Designing a minibinder against an Actinomycetes YbjN domain-containing protein

This site on the YbjN domain-containing protein from Actinomycetes asks a binder to cover exposed hydrophobic groups while accommodating charges of both signs. An acidic helix and a pair of helical arginines lie beside a partly nonpolar loop. The structures and binding changes described here were all computed, not measured.

Target sequence: MTEPQRARGAGGSGFGGPTDDEIAATLAAQPAERWARLFSLAGALSPAGLQVPWGGGQKLAAGSVQVPHPLHGDAIDEVVALLYELKVIVVFDWQQWHRTTPLFPDGRGLAGAPVADAARLATTFVRGERFSDGAIHRAIETGALRAILDRLRRWFDDERPAA

Starting design, an 83-residue minibinder: MSKKEKALKQLKKQLKILRKELEKNVKEFEESLKEIEKMLKEGKISKKERKKLIKNLERSFIRFLYEFDYDLEYAIEKYKKNQ

In silico complex, binder last:
Amino acid sequence: MTEPQRARGAGGSGFGGPTDDEIAATLAAQPAERWARLFSLAGALSPAGLQVPWGGGQKLAAGSVQVPHPLHGDAIDEVVALLYELKVIVVFDWQQWHRTTPLFPDGRGLAGAPVADAARLATTFVRGERFSDGAIHRAIETGALRAILDRLRRWFDDERPAA
Amino acid sequence: MSKKEKALKQLKKQLKILRKELEKNVKEFEESLKEIEKMLKEGKISKKERKKLIKNLERSFIRFLYEFDYDLEYAIEKYKKNQ
Repeated sequence: MTEPQRARGAGGSGFGGPTDDEIAATLAAQPAERWARLFSLAGALSPAGLQVPWGGGQKLAAGSVQVPHPLHGDAIDEVVALLYELKVIVVFDWQQWHRTTPLFPDGRGLAGAPVADAARLATTFVRGERFSDGAIHRAIETGALRAILDRLRRWFDDERPAA
Repeated sequence: MSKKEKALKQLKKQLKILRKELEKNVKEFEESLKEIEKMLKEGKISKKERKKLIKNLERSFIRFLYEFDYDLEYAIEKYKKNQ
């Protein structure tokens, strides 16, 4: 059994940031209960369940009023915060990386990729949303976010170093 | 202008942008809190609805703080790389 993953999965070498092994080690250091929290929220990630009234101009039903900042929590804000807390969101040149990876935009091939690429793809959508509203919602609709969460869950269940 | 001076100028520019984003987000948080309290006082929302709205506002602000920290780290790493 050959293990050439380091040569192919070292996406950080040309784009800055940590290596595949450094990313995997950092993810493994995070508390298991925080991973469990992320995966419990994954079941709420559907297009209908993640619709968020946004902006100061929309009036919500039943006597609600609009405010200038999103006041309606949705699973997206909590999931994004957890992705940051779990160190899934990594500092690297994600803007250049997403232009060259076949994993963007729909996550096809992620099941066979290093877990580090799940982190890089998640970073691309989370950071990309700062420049294009609704990027995370589109990742849900295309199945890319599901692919990311499935890859993280399989890593957590099957690949994370035993204690 | 040397490569080092150019990198420092770029870093200072990014720090100014980040400061403005932080100031804007703090101001928006304060304004949202005032509006929530106004709605409660006017009877437009219940105490339970107020609690939910404040919790959601907090979650949104915590997300912003993580994004801010990421942007700062990115700017610093880019500065280090460009020397």

The binder met the site mainly through its second helix. Every substitution below was made in the binder and compared with the baseline, the best design up to that point.

Trial 1. L57E and Y70N were combined. L57 made no stable target contact, while Y70 lay against target Y84, I89, V90, V91 and R127 and hydrogen-bonded to the V90 backbone. The modelled interaction got weaker. The binder shifted and N70 made only a backbone hydrogen bond to target I89, so the lost ring packing probably mattered.

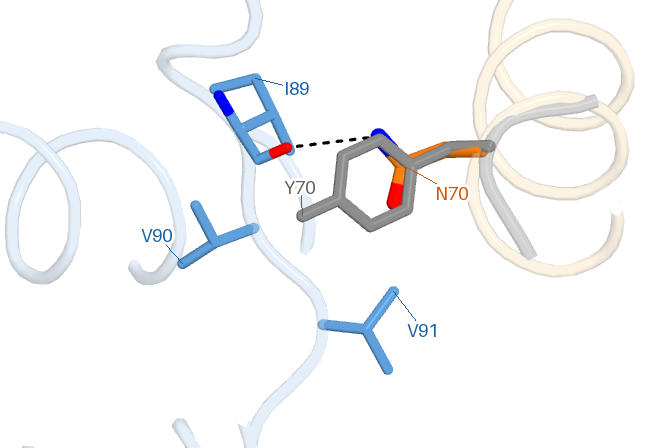
Y70N near target I89, V90 and V91, with the old binder overlaid on the new pose (old side chain gray, new orange, target blue). Each close-up shows one of several predicted models, with close polar atoms joined by dashes; the text counts only contacts that most of the models share.

Trial 2. R63M and Y66W replaced an arginine salt-bridged to target D77 and E129 and a tyrosine resting on target A81, Y84 and E85. The modelled interaction hardly changed, and the baseline stayed. M63 lay on target V80, A81 and Y84, and W66 on Y84 and E85. Nonpolar packing may have offset the lost salt bridges.

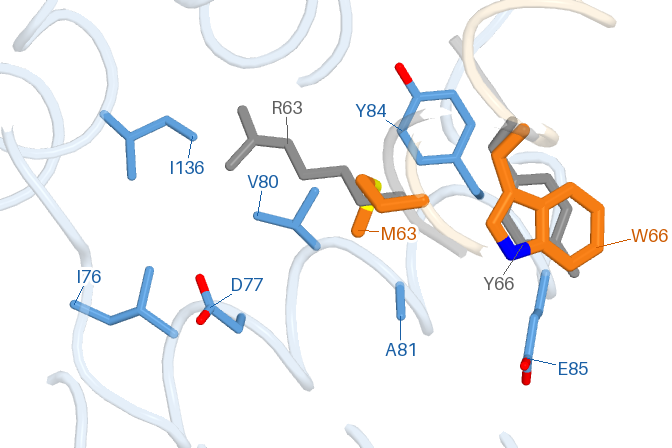
R63M and Y66W beside target D77, V80, A81, Y84 and E85.

Trial 3. I54V altered a residue without lasting target contact, and Y66F removed the hydroxyl from a tyrosine hydrogen-bonded to target E85. The modelled interaction stayed about level, and neither was kept. F66 still covered target Y84 and E85, suggesting that the hydroxyl was dispensable.

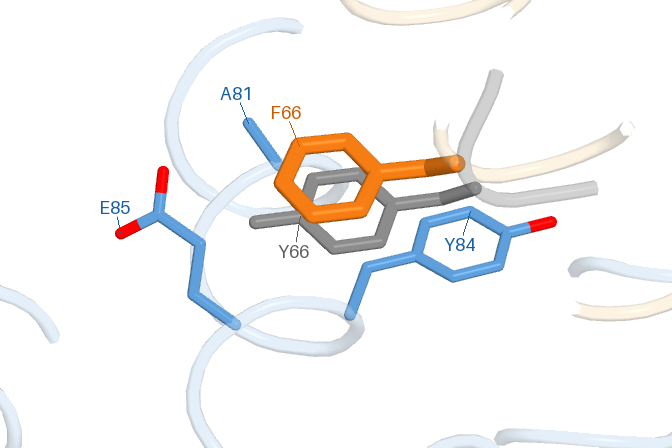
Y66F beside target A81, Y84 and E85.

Trial 4. L57Y, at a noncontacting position, accompanied Y70N, which removed the ring lying on the target's loop. The modelled interaction got far weaker, with no reliable pose. Both N70 variants had lost ground, casting suspicion on the asparagine, though the contacts could not explain the larger drop here.

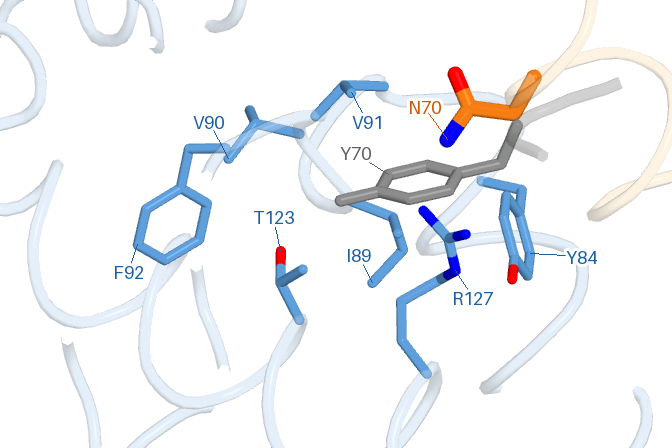
Y70N with target Y84, I89, V90, V91 and R127.

Trial 5. K52Q changed a lysine with no regular target contact, and Y74V shrank a side chain resting on target V91. The modelled interaction got stronger, and both substitutions entered the baseline. In a shifted pose, V74 still touched target V91 and Q52 grazed target D74. These contacts did not account for the gain.

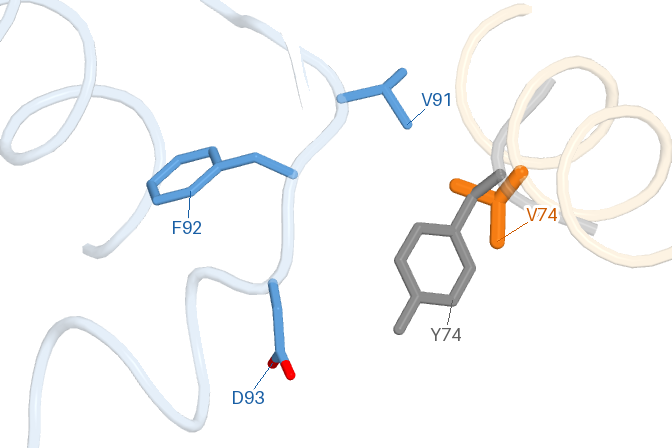
Y74V beside target V91, F92 and D93.

Trial 6. R59S removed an arginine that now only brushed target D74, D77 and E78, while V74W enlarged the residue on target V91. The modelled interaction weakened. W74 reached target V91, F92 and D93, but S59 held no contact and binder Y66 left target A81. Losses along the acidic helix may have outweighed the wider loop coverage.

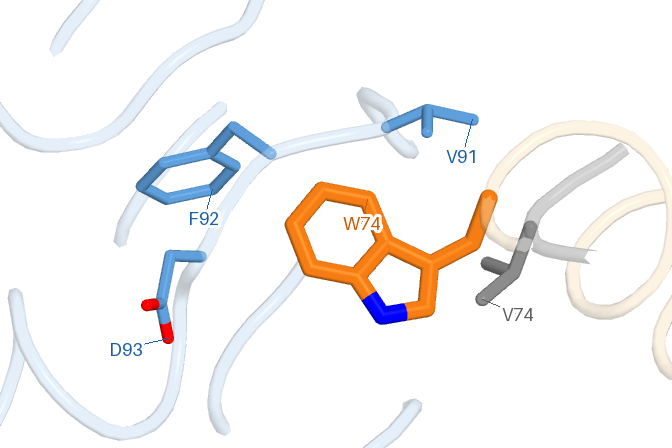
V74W beside target V91, F92 and D93.

Trial 7. Y66N and E73D shortened residues that lay on target A81, Y84 and E85 and on target V91, respectively. A weaker modelled interaction followed. N66 retained only target Y84, and D73 scarcely reached V91. Reduced packing was a likely cause, though either substitution could have been responsible.

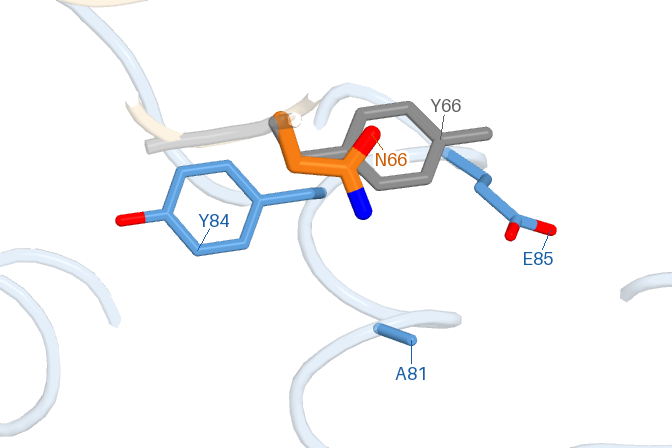
Y66N beside target A81, Y84 and E85.

Trial 8. R63Y replaced the arginine paired with target D77 and E129, and Y70M replaced the tyrosine bonded to the target V90 backbone. The modelled interaction became much weaker, and no pose was dependable. Methionine lacks both ring and hydroxyl, a plausible cost, but Y63 may also have contributed.

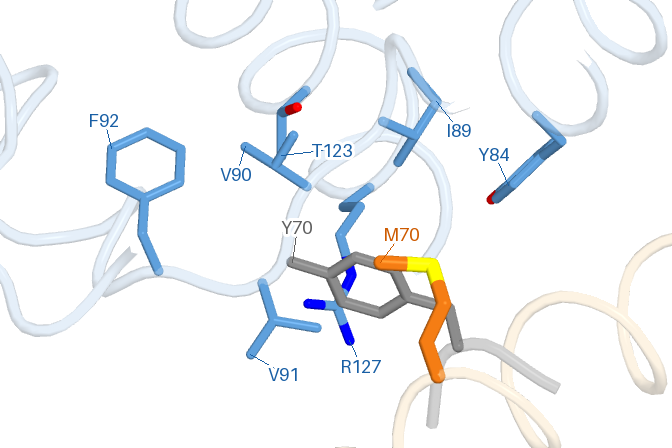
Y70M with target Y84, I89, V90, V91 and R127.

Trial 9. E28D changed a first-helix residue that was not engaging the target, and Q52I changed one skimming target D74. The modelled interaction was essentially unchanged, so the baseline stood. Neither new residue made a steady contact, suggesting that glutamine's light touch mattered little.

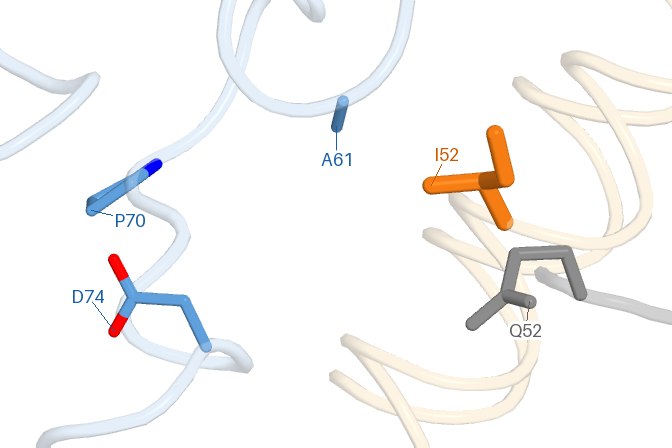
Q52I with target A61, P70 and D74.

Trial 10. R63I and E67S removed salt bridges, from R63 to target D77 and E129 and from E67 to target R130. The modelled interaction strengthened, and this became the baseline. I63 packed against target D77, V80 and A81, while S67 hydrogen-bonded to target R127 and R130. Shorter side chains may have seated the helix better, but their effects were not separated.

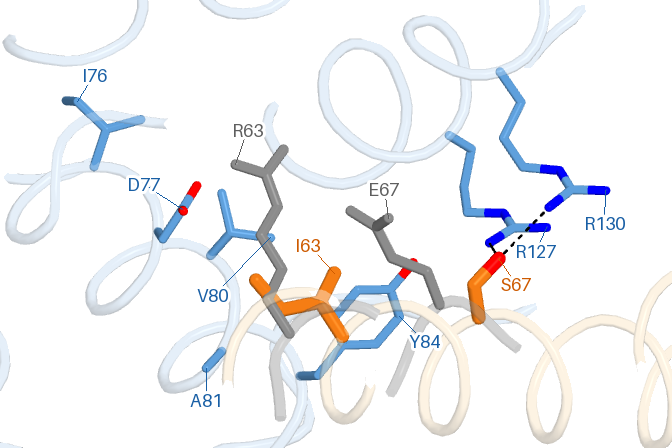
R63I and E67S with target D77, V80, A81, R127 and R130.

Trial 11. M39L, at a first-helix position without stable contact, came with R59S, which removed packing against target D77 and E78. The modelled interaction held roughly steady, and neither was adopted. L39 made no lasting contact and S59 just brushed target D77. The arginine, then without a salt bridge, apparently added little to this baseline.

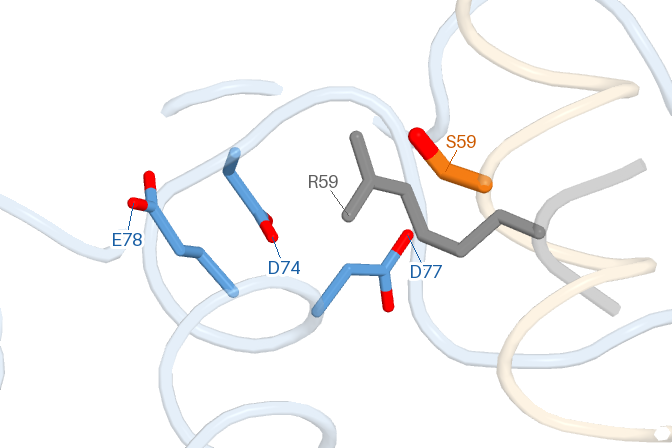
R59S near target D74, D77 and E78.

Trial 12. R59E and Y70D put acids in place of the arginine on target D77 and E78 and the tyrosine on the target's loop. The modelled interaction got far weaker, leaving no trustworthy pose. E59 would probably have faced like charges, and D70 would have offered a charge to nonpolar side chains. Either could have been costly.

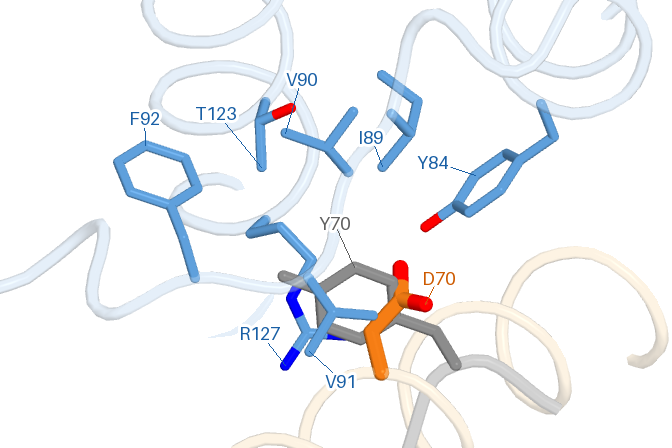
Y70D with target I89, V90, V91 and R127.

Trial 13. I62R changed a residue with no settled contact, and V74W replaced the valine on target V91. The modelled interaction got stronger, and both were carried forward. R62 formed a salt bridge with target E85, and W74 spread over target V91, F92 and D93. Both plausibly helped, although W74 had not been enough alongside R59S in trial 6.

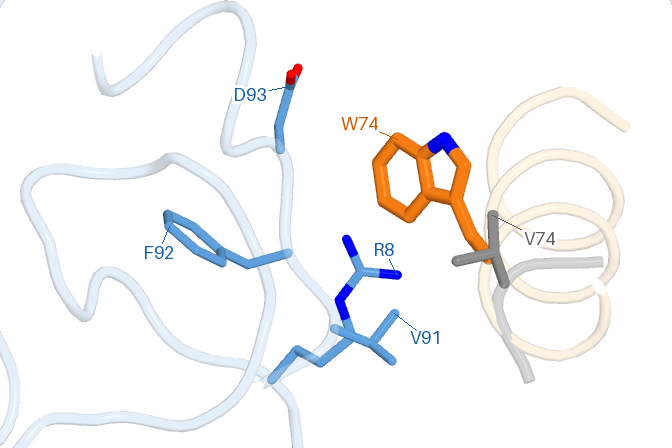
V74W with target R8, V91, F92 and D93.

Trial 14. R59S removed an arginine now salt-bridged to target D74 and lying on D77 and E78, while K81A changed a noncontacting lysine. The modelled interaction grew weaker. Neither new residue held the target, and binder I63 lost target A81. The salt bridge may have made R59 more valuable than in trial 11.

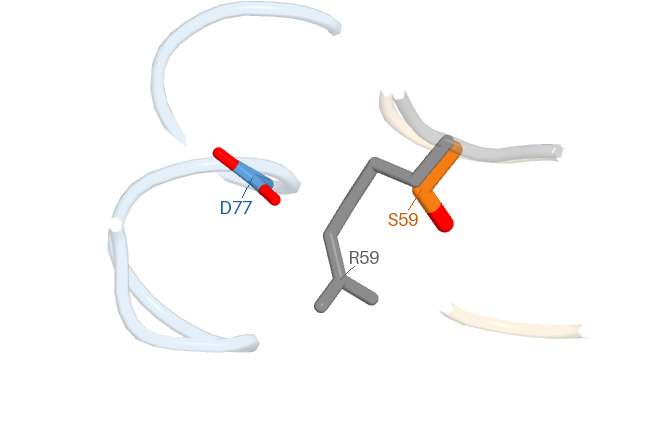
R59S near target D77, with the old binder overlaid on the new pose.

Trial 15. N56H replaced a residue grazing target D74, and R59S removed the salt bridge to that aspartate. The result was a weaker modelled interaction. H56 hydrogen-bonded to target D74, but S59 lost contact and binder R62 parted from target E85. The new bond apparently could not replace the charge pairs.

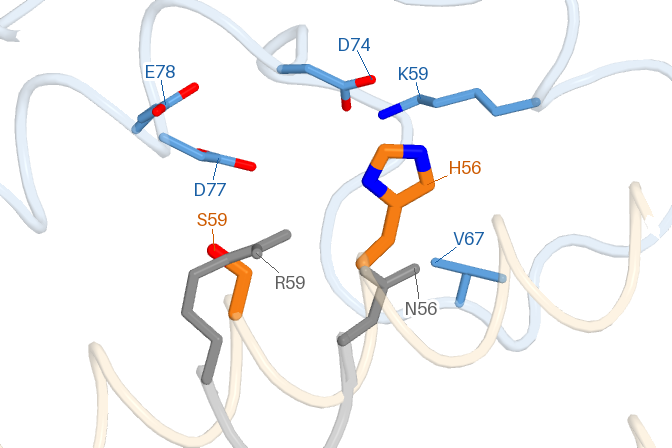
N56H and R59S near target D74, D77 and E78.

Trial 16. M39L and K78F changed two residues without regular target contacts. The modelled interaction weakened. The binder shifted, L39 touched target V67, and F78 found no partner. The contacts offered no clear explanation.

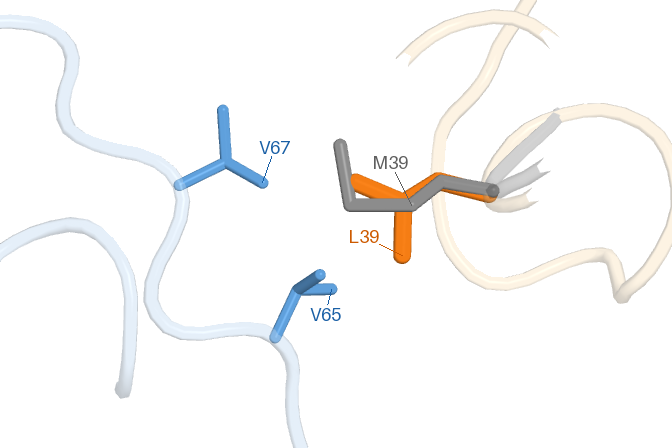
M39L near target V65 and V67, with the old binder overlaid on the new pose.

Trial 17. M39L was paired with K81A, both at positions lacking stable contact. The modelled interaction stayed much the same, and the baseline remained. Neither new residue engaged the target. Their apparent neutrality pointed to R59S in trial 14 and K78F in trial 16 as the likelier liabilities.

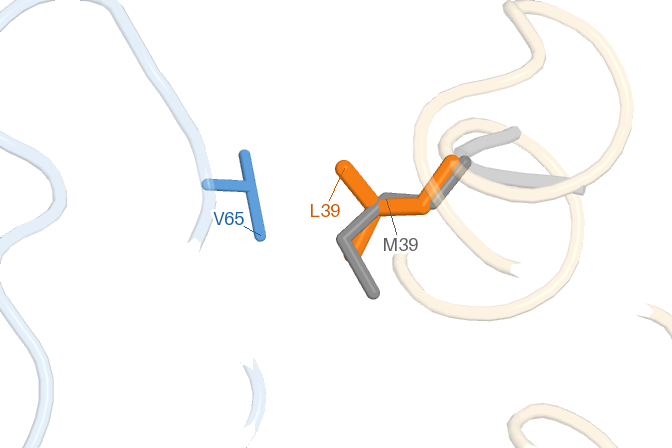
M39L near target V65, with the old binder overlaid on the new pose.

Trial 18. Y70W replaced the tyrosine on target I89, V90, V91, T123 and R127, and E73Y the glutamate on target V91. The modelled interaction showed no clear change, and neither was retained. W70 kept the target V90 backbone bond and exchanged I89 and T123 for W94, while Y73 stayed on V91. Tryptophan probably substituted well because it also combines a ring with a hydrogen-bond donor.

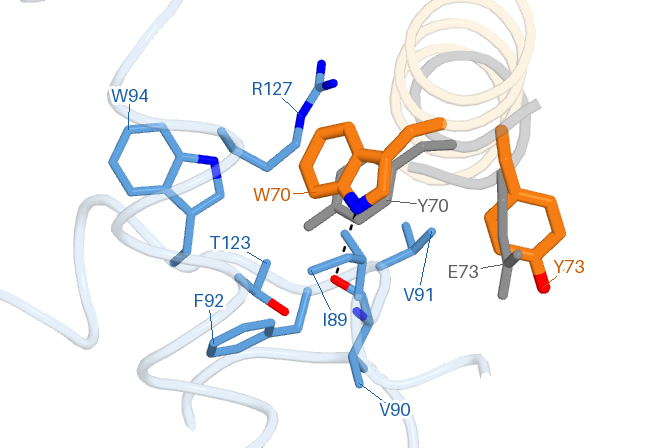
Y70W and E73Y with target I89, V90, V91, W94 and R127.

The best design came from trial 13 and differed from the start by K52Q, I62R, R63I, E67S and Y74W. Its modelled interaction was far stronger than the starting design's, and its interface was predicted with confidence.

Final design: MSKKEKALKQLKKQLKILRKELEKNVKEFEESLKEIEKMLKEGKISKKERKQLIKNLERSFRIFLYSFDYDLEWAIEKYKKNQ

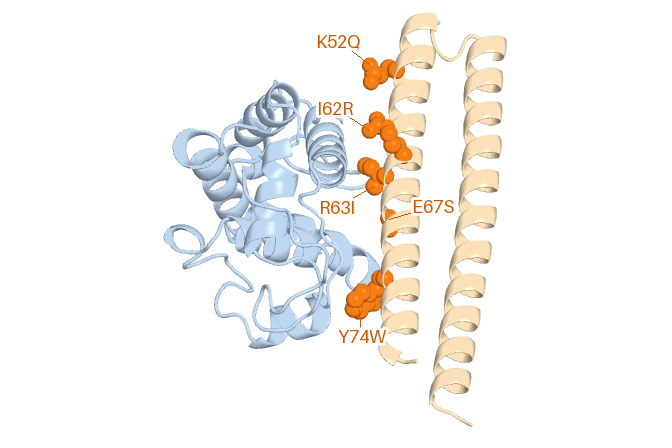
The final complex, with the target pale blue, the binder pale orange and side chains that differ from the start as orange spheres.

The predictions favored an aromatic hydrogen-bond donor, tyrosine or tryptophan, at binder position 70, covering the target's loop and bonding to its V90 backbone. They also favored a ring at binder 66 over target Y84 and E85. Valine and tryptophan at binder 74 each appeared in an improving pair, both resting on target V91.

Along the target's acidic helix, the preferred binder had arginines at 59 and 62, paired with target D74 and E85, and a nonpolar isoleucine at 63 over target V80 and A81. Opposite target R127 and R130 it had a small polar S67 and the acids E21 and D71, though neither acid was varied.

Because substitutions came in pairs, these preferences remained inferences. The predictions argued against a nonaromatic residue at binder 70, asparagine at 66, an acid at 59, and removing R59 once it had a salt bridge to the target.